# RsmD and a nanobody: reading the interface one replacement at a time

The target is RsmD, the 16S rRNA (guanine(966)-N(2))-methyltransferase, from an unclassified member of the Betaproteobacteria.

Target sequence: MVRIIAGRWKRKQLIVLDKKNLRPTPSKIRETLFNWLTLRLDLSSALVLDLFCGSGALGIEAASRGAKQVNFIDSDQKVVDQLNYFIEGLGNPKNIKTYCKEAIEWLKLNQNAKFDLVFLDPPFESSLITETLPILYNQVNYNGYIYVEYDKEMNSLFDSIGFEVVRVGKSGAVRYCLITKK

Starting nanobody: QVQLQESGGGLVQAGGSLRLSCAASGRTILLLVVGWFRQAPGKEREFVAAIIAAGGTTKYVDSVKGRFTISRDNSKNTVYLEMNSLKPEDTAVYYCGARDLLFELLEKPSEAKYWGQGTQVTVSS

This is the structural model for those sequences.
């Protein structure tokens, strides 16, 4: 179970499917992230992408706090179905859209879309950060941010693509950061 | 300024192998679509193979499928063309071309923004 921390859906609970490799971002990390964003991004005007959404904890928190639009992407139909069930319980807000699609395929189909905030939390031990981050360089707005969860050092990758690290944290084996275009 | 430098060409007997390298500088290949092209004397430059380095998507002209392999090493900022089972008709100057990252592969010379100097491959019978 994951609880929404703040906003219009504060205290509502997301159901987390009992699936291998599905790990929702802990509430402490989510709170830290949104504190980092407080003076950096006006969520009420922000277009948000949750590219490997899982339970939707990150994207739903952003939507609860007033994001202009949130797109949720996950390749697992059962994950998307569970998220849709939760969204239906919220009254099907028009600023939330979900897609069952591979991340790179979705980005190709939506290559003209630009975002102010991207959550990039693919499965650990995958190459998906390396595969998607160069594409996202072209689809994140100037002064926009990407939040990345990862388990190994990646500063040289971020730098080589053209991103700078704004904030960084670590909790156990999980590393997380907020990056922006240089 | 993106710069491309080919190497690895030479003279080889039919049935032999060569590996061409395209070293990029000025930008990470992760932000590029890279292709190999070739030009035989008196002919137009033609597509051989292409790669989107970030995702690893590749394409080959039919005449080289199964014999040539395009690959990359992101840490060396280099794209490779491994050429096996070479035939005399593979004789040409091979060029590395690139453009800024898009979802489409680089299949036409006119779409390339950056070019290397070329490297000669000669396959004798």
């Amino acid at each position: 179970m994951v609880r929404i921390i703040a906003g219009r859906w504060k205290r509502k609970q997301l159901i987390v499917l009992d699936k291998k490799n599905l790990r929702p971002t802990p509430s402490k990390i989510r709170e830290t992230l949104f504190n980092w964003l407080t003076l950096r991004l006006d969520l009420s005007s922000a277009l948000v992408l949750d590219l490997f959404c899982g339970s939707g904890a990150l994207g739903i928190e952003a939507a609860s706090r007033g994001a202009k639009q949130v797109n949720f992407i996950d390749s697992d139909q059962k994950v998307v179905d569970q998220l849709n069930y939760f969204i239906e319980g919220l009254g099907n807000p028009k600023n939330i859209k979900t897609y069952c699609k591979e991340a790179i395929e979705w980005l190709k189909l939506n290559q003209n879309a630009k975002f102010d905030l991207v959550f990039l939390d693919p499965p650990f031990e995958s190459s998906l950060i390396t595969e998607t981050l160069p594409i996202l360089y072209n689809q994140v707005n100037y002064n926009g941010y990407i939040y990345v969860e990862y388990d190994k050092e990646m500063n040289s990758l971020f730098d080589s693509i053209g991103f700078e690290v704004v904030r960084v944290g670590k909790s156990g084996a999980v590393r997380y950061c907020l990056i922006t275009k240089k | 300024q993106v710069q491309l430098q080919e190497s690895g060409g030479g003279l080889v007997q039919a049935g032999g192998s060569l590996r061409l390298s395209c070293a990029a500088s000025g930008r990470t290949i992760l932000l590029l679509v890279v292709g190999w092209f070739r030009q035989a004397p008196g002919k137009e430059r033609e597509f051989v193979a292409a790669i989107i380095a970030a995702g690893g998507t590749t394409k080959y002209v039919d005449s080289v499928k199964g014999r040539f392999t395009i690959s990359r090493d992101n840490s060396k900022n280099t794209v490779y063309l491994e050429m096996n089972s070479l035939k005399p008709e593979d004789t040409a100057v091979y060029y590395c071309g690139a453009r800024d990252l898009l979802f489409e592969l680089l299949e036409k010379p006119s779409e390339a923004k950056y070019w290397g100097q070329g490297t000669q491959v000669t396959v004798s019978s």

Every structure and every verdict on binding below was computed, and nothing was measured at the bench. Residues are numbered straight along each chain, not by an antibody scheme.

## F103 in CDR3 and L31 in CDR1

The first design makes one replacement in the binder's CDR3, F to I at position 103. The call is worse: predicted binding drops, and the starting nanobody remains the incumbent. There, the binder's F103 lies against L107, K108, Q111 and I135 of the target. With I103 the model no longer places the side chain with confidence. I is nonpolar too, but smaller and not aromatic, so the likely loss is the broad, flat face of the ring.

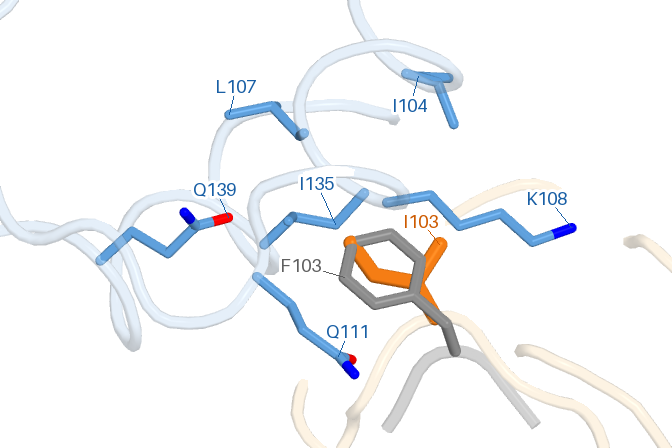
F to I at position 103, with the old side chain in gray, the new one in orange and target residues, including L107, K108, Q111 and I135, in blue. Here and below, any dashes link polar atoms that lie close in one sampled model; the discussion ignores those that don't recur across predictions.

The next design turns to CDR1, with L to V at position 31. After this replacement the binder is expected to show a loss in affinity relative to the incumbent, which stays in place. The binder's L31 touches P134 and I161 on the target, while V31 has no position the model trusts. V is one carbon shorter than L, and may simply reach less well.

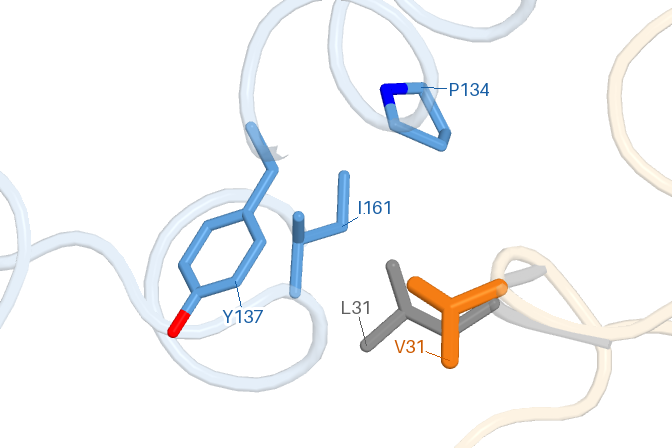
L to V at position 31, laid onto the earlier design's pose, with target residues P134, Y137 and I161.

## Position 55 in CDR2, positions 101 and 104 in CDR3

Two replacements now come together: G to I at position 55 in CDR2, and L to V at position 101 in CDR3. The pair seems to help, with better predicted binding, and both changes are carried into the new incumbent. G55 made only slight contact with the target's E131; I55 rests against both I104 and E131. In CDR3, L101 had covered P134 and I135. V101 holds no steady contact, but the binder's unchanged L102 now covers those same two residues. The new nonpolar contact with I104 is a plausible source of the gain, though the two changes were never separated.

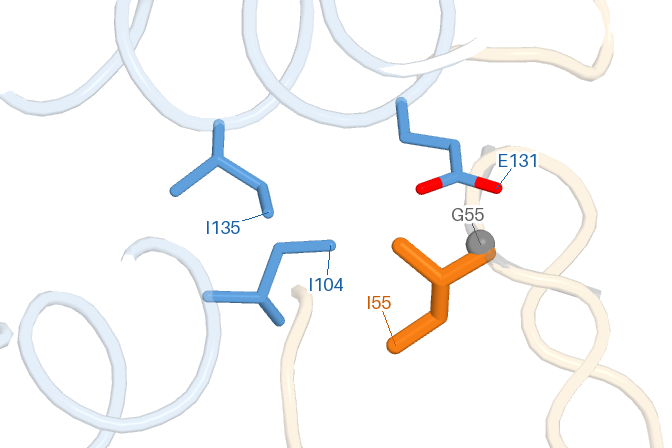
G to I at position 55, with target residues I104, E131 and I135.

The following design replaces E to D at position 104 in CDR3. Of the two, incumbent and variant, neither is predicted to be the better binder, and the incumbent is kept. E104 has no steady contact with the target, and D104 manages only a faint one with K108. Both side chains are acidic and differ by one carbon, so a small effect is unsurprising at a position that does so little in the model.

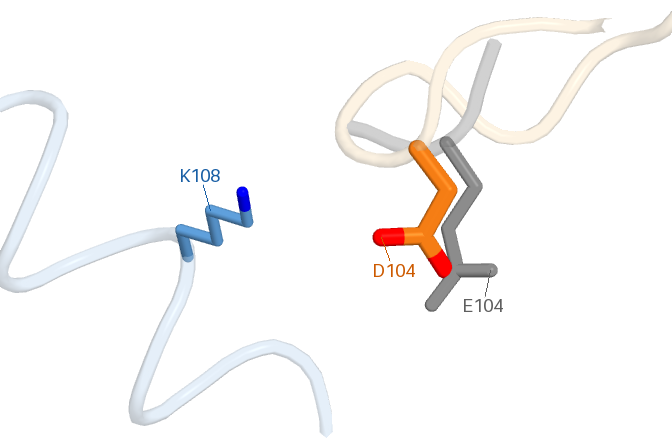
E to D at position 104, with target residue K108.

## L30 in CDR1 and F103 in CDR3

This design carries two replacements, L to V at position 30 in CDR1 and I to E at position 55 in CDR2. The short version: likely much worse binding, so the incumbent keeps L30 and I55. In the incumbent, the binder's L30 sits against T130 of the target, and I55 against I104 and E131. Neither new side chain is placed with confidence. An acid at 55 would bring negative charge towards the target's own E131, which probably hurts, but the pair cannot show how much of the loss belongs to each change.

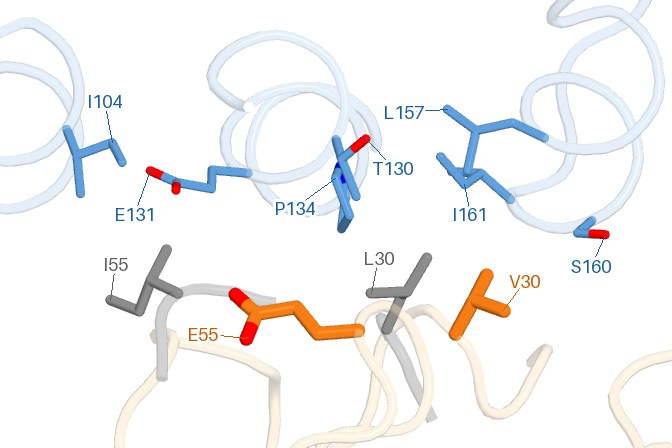
L to V at position 30 and I to E at position 55, with target residues including I104, T130 and E131.

Position 103 comes up again, now as F to N. The call is far worse in predicted binding, and F103 stays. The ring's contacts with the target's L107, K108, Q111 and I135 give way to a side chain the model cannot settle. N is small and polar, and presumably a poor substitute for an aromatic ring beside L107 and I135.

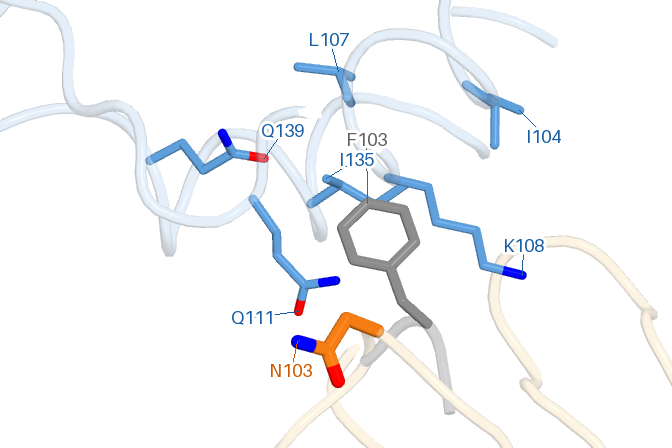
F to N at position 103, laid onto the earlier design's pose, with target residues including L107, K108, Q111 and I135.

Next is L to I at position 30, this time alone. After it, the binder is expected to show a large loss in affinity relative to the incumbent, which is retained. L30's contact with the target's T130 is no longer confidently modelled once I takes its place. The two side chains have the same atoms and are equally nonpolar, so the likely difference is shape: I branches closer to the backbone.

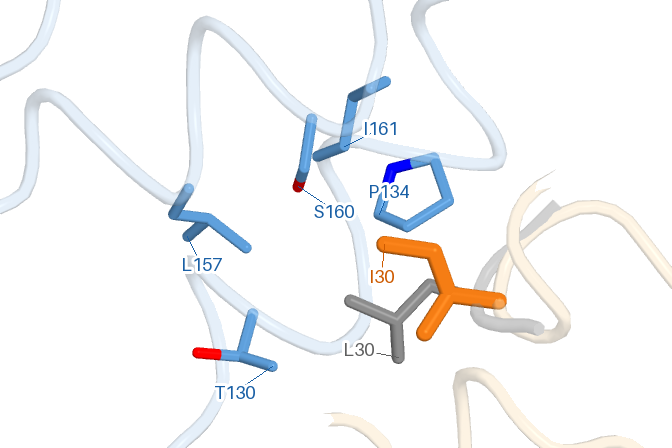
L to I at position 30, with target residues including T130, P134 and I161.

The next replacement is F to S at position 103. It seems to hurt binding badly, by prediction, and the incumbent goes forward unchanged. F103 spans four target residues, L107, K108, Q111 and I135, and S103 has no trusted position against any of them. S is tiny and polar, so it probably leaves most of that surface uncovered.

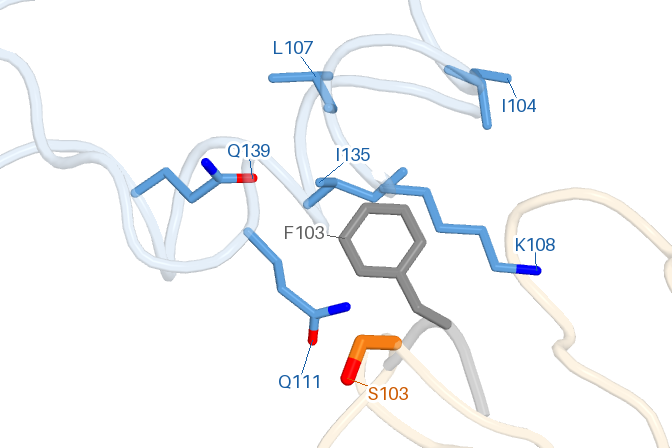
F to S at position 103, laid onto the earlier design's pose, with target residues including L107, K108, Q111 and I135.

The same position then takes an acid, F to E at 103. Of the two, the better predicted binder is the incumbent, by a wide margin, and F103 is kept. The target's K108 is positively charged and might seem to invite an acid here. Yet E103 is not placed with confidence, and any attraction to K108 apparently does not make up for losing the ring's contacts with L107 and I135.

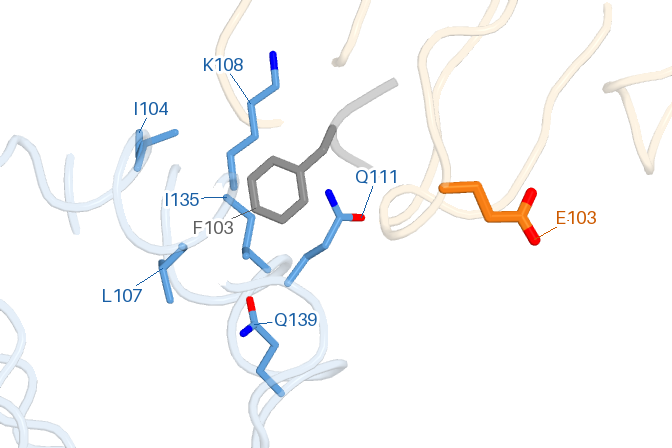
F to E at position 103, laid onto the earlier design's pose, with target residues including L107, K108, Q111 and I135.

## Position 28 in CDR1, A54 in CDR2, and the pair 31 and 55

In this design CDR1 changes from T to V at position 28. The short version: likely better binding, and V28 joins the incumbent. T28 touches S160 of the target, and V28 touches the same residue. The two side chains are close in size, V having a methyl group where T has a hydroxyl. The listed contacts do not explain the predicted gain.

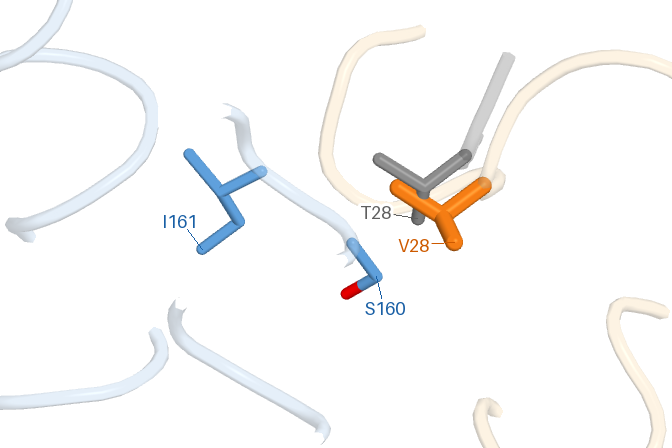
T to V at position 28, with target residues S160 and I161.

CDR2 follows, with A to D at position 54. The call is far worse in predicted binding, and A54 stays. The binder's A54 is a small, nonpolar side chain resting on P134 of the target. D54 is not confidently placed there. A charged group gains little from a nonpolar proline, which probably accounts for part of the loss.

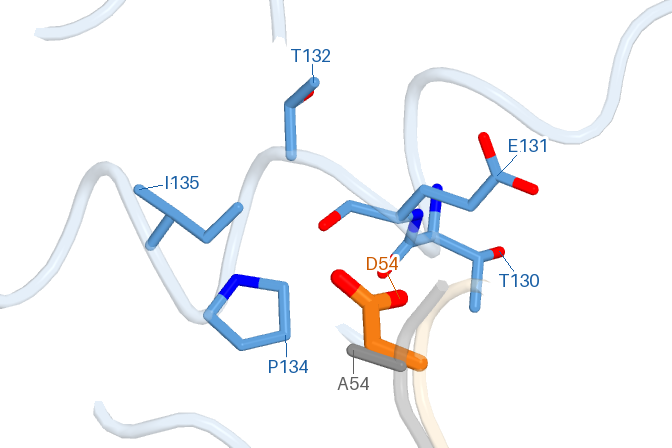
A to D at position 54, laid onto the earlier design's pose, with target residues including E131, P134 and I135.

Two replacements come next, L to F at position 31 in CDR1 and I to F at position 55 in CDR2. After them, the binder is expected to show a large loss in affinity relative to the incumbent, so L31 and I55 remain. L31 had touched the target's P134 and I161, and I55 its I104. Neither ring finds a confident place. Both are bulkier than what they replace and may not fit, but the design cannot say which one does the damage.

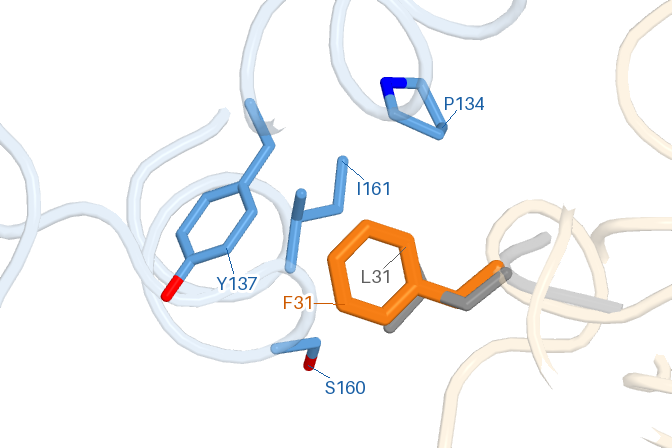
L to F at position 31, with target residues P134, Y137, S160 and I161.

## Position 31 in CDR1 and position 102 in CDR3

Position 31 now changes from L to T. This seems to help, with better predicted binding, and T31 is carried forward. T31 keeps the contact with the target's I161 but gives up P134. Elsewhere, L102 of the binder lets go of P134 and I135, while the backbone of V101 gains a hydrogen bond to N138. That bond may offset the lost packing. Size alone cannot be the rule at 31, since V is about as large as T and was predicted to do worse in the earlier setting.

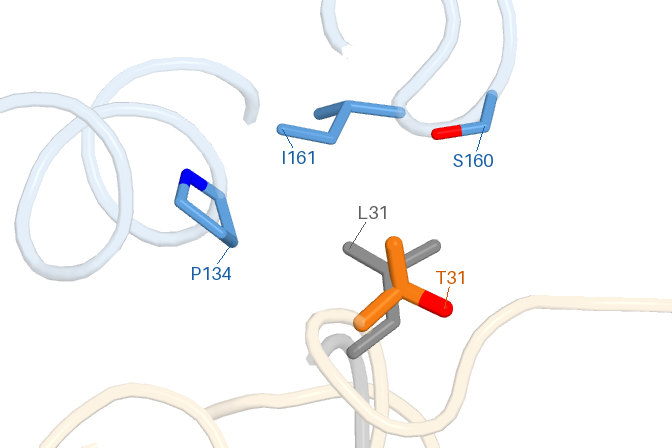
L to T at position 31, with target residues P134, S160 and I161.

The next design replaces L with T at position 102. Of the two, the better predicted binder is the variant, and T102 enters the incumbent. By this stage L102 has only a marginal contact with the target's N138, and T102 has no steady contact at all. Little is given up, then, and a more polar side chain may suit a position that covers so little of the target. The contacts themselves do not account for the gain.

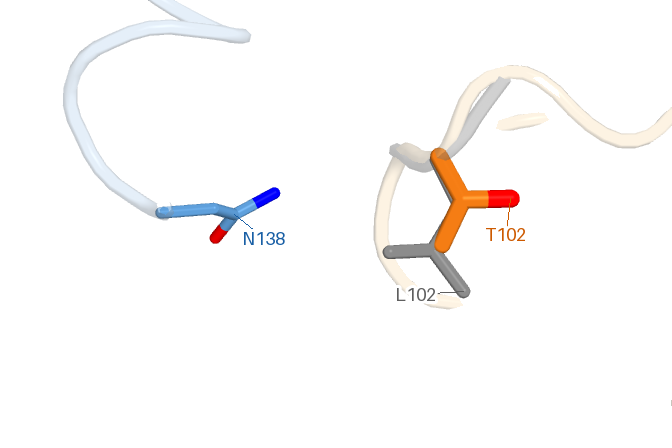
L to T at position 102, with target residue N138.

## I55 and A54 in CDR2, with F103 in CDR3

CDR2 changes again, I to R at position 55. The short version: likely much worse binding, and I55 is kept. A positive charge might be expected to pair with the target's E131, but R55 keeps only the contact with I104 and loses E131. The binder also loses A54's contact with P134 and the hydrogen bond from V101's backbone to N138. The long, charged side chain is probably a poor fit here, since contacts beyond its own position vanish too.

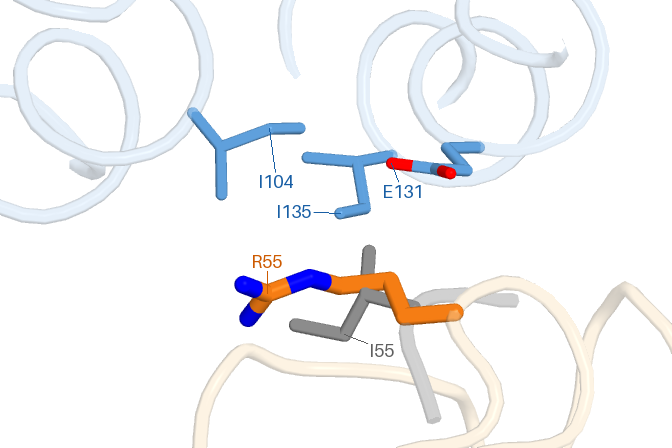
I to R at position 55, with target residues I104, E131 and I135.

Another design pairs A to F at position 54 with F to D at position 103. The call is far worse in predicted binding, and the incumbent keeps A54 and F103. Neither new side chain is confidently placed, so the contacts with P134 from position 54, and with L107, K108, Q111 and I135 from position 103, are no longer supported. Losing the ring at 103 probably matters, as it seemed to in the single replacements there, but the share due to F54 is unknown.

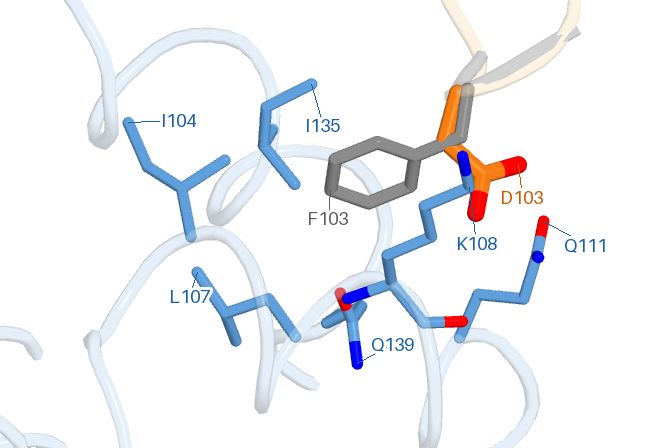
F to D at position 103, laid onto the earlier design's pose, with target residues including L107, K108, Q111 and I135.

## The assembled interface

The best design overall is the incumbent that now stands, with V28, T31, I55, V101 and T102. It is predicted to bind far better than the starting nanobody, and its interface is modelled with confidence.

Final design: QVQLQESGGGLVQAGGSLRLSCAASGRVILTLVVGWFRQAPGKEREFVAAIIAAIGTTKYVDSVKGRFTISRDNSKNTVYLEMNSLKPEDTAVYYCGARDVTFELLEKPSEAKYWGQGTQVTVSS

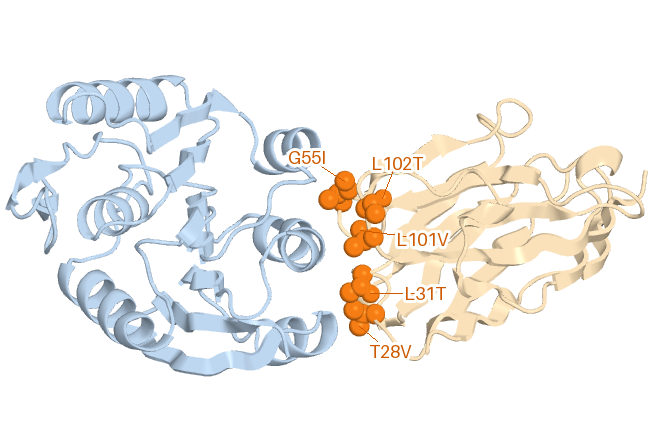
The whole final complex, with the target in pale blue, the binder in pale orange and the side chains that differ from the start as orange spheres.

## What this target wants from a binder

The predictions favor a mostly nonpolar binder surface against the target's helices, with F103 as its clearest anchor. Position 103 wants an aromatic ring over L107, K108, Q111 and I135: I, N, S and E were each predicted to be worse, as was D alongside a second change. Other aromatics were not tried.

Position 30 favors L against T130. Even I is predicted to cost a great deal, and V fared badly in a pair. Position 54 favors a small, nonpolar A on P134; D is predicted to be harmful, and F was seen only in a losing pair.

Position 55 favors I, touching I104 and E131, although I arrived together with V101. R is best avoided there. E and F look unpromising, but each was tested only beside another change.

Around these anchors the predictions favor lighter touches: V at 28 near S160, T at 31 on I161, and T at 102, where little contact is at stake. At 31, V did worse and F failed in a pair, so T's advantage is specific and not fully explained. V101 contributes contact with P134 and a backbone hydrogen bond to N138, which are worth preserving when nearby residues change. Position 104 appears indifferent to E or D.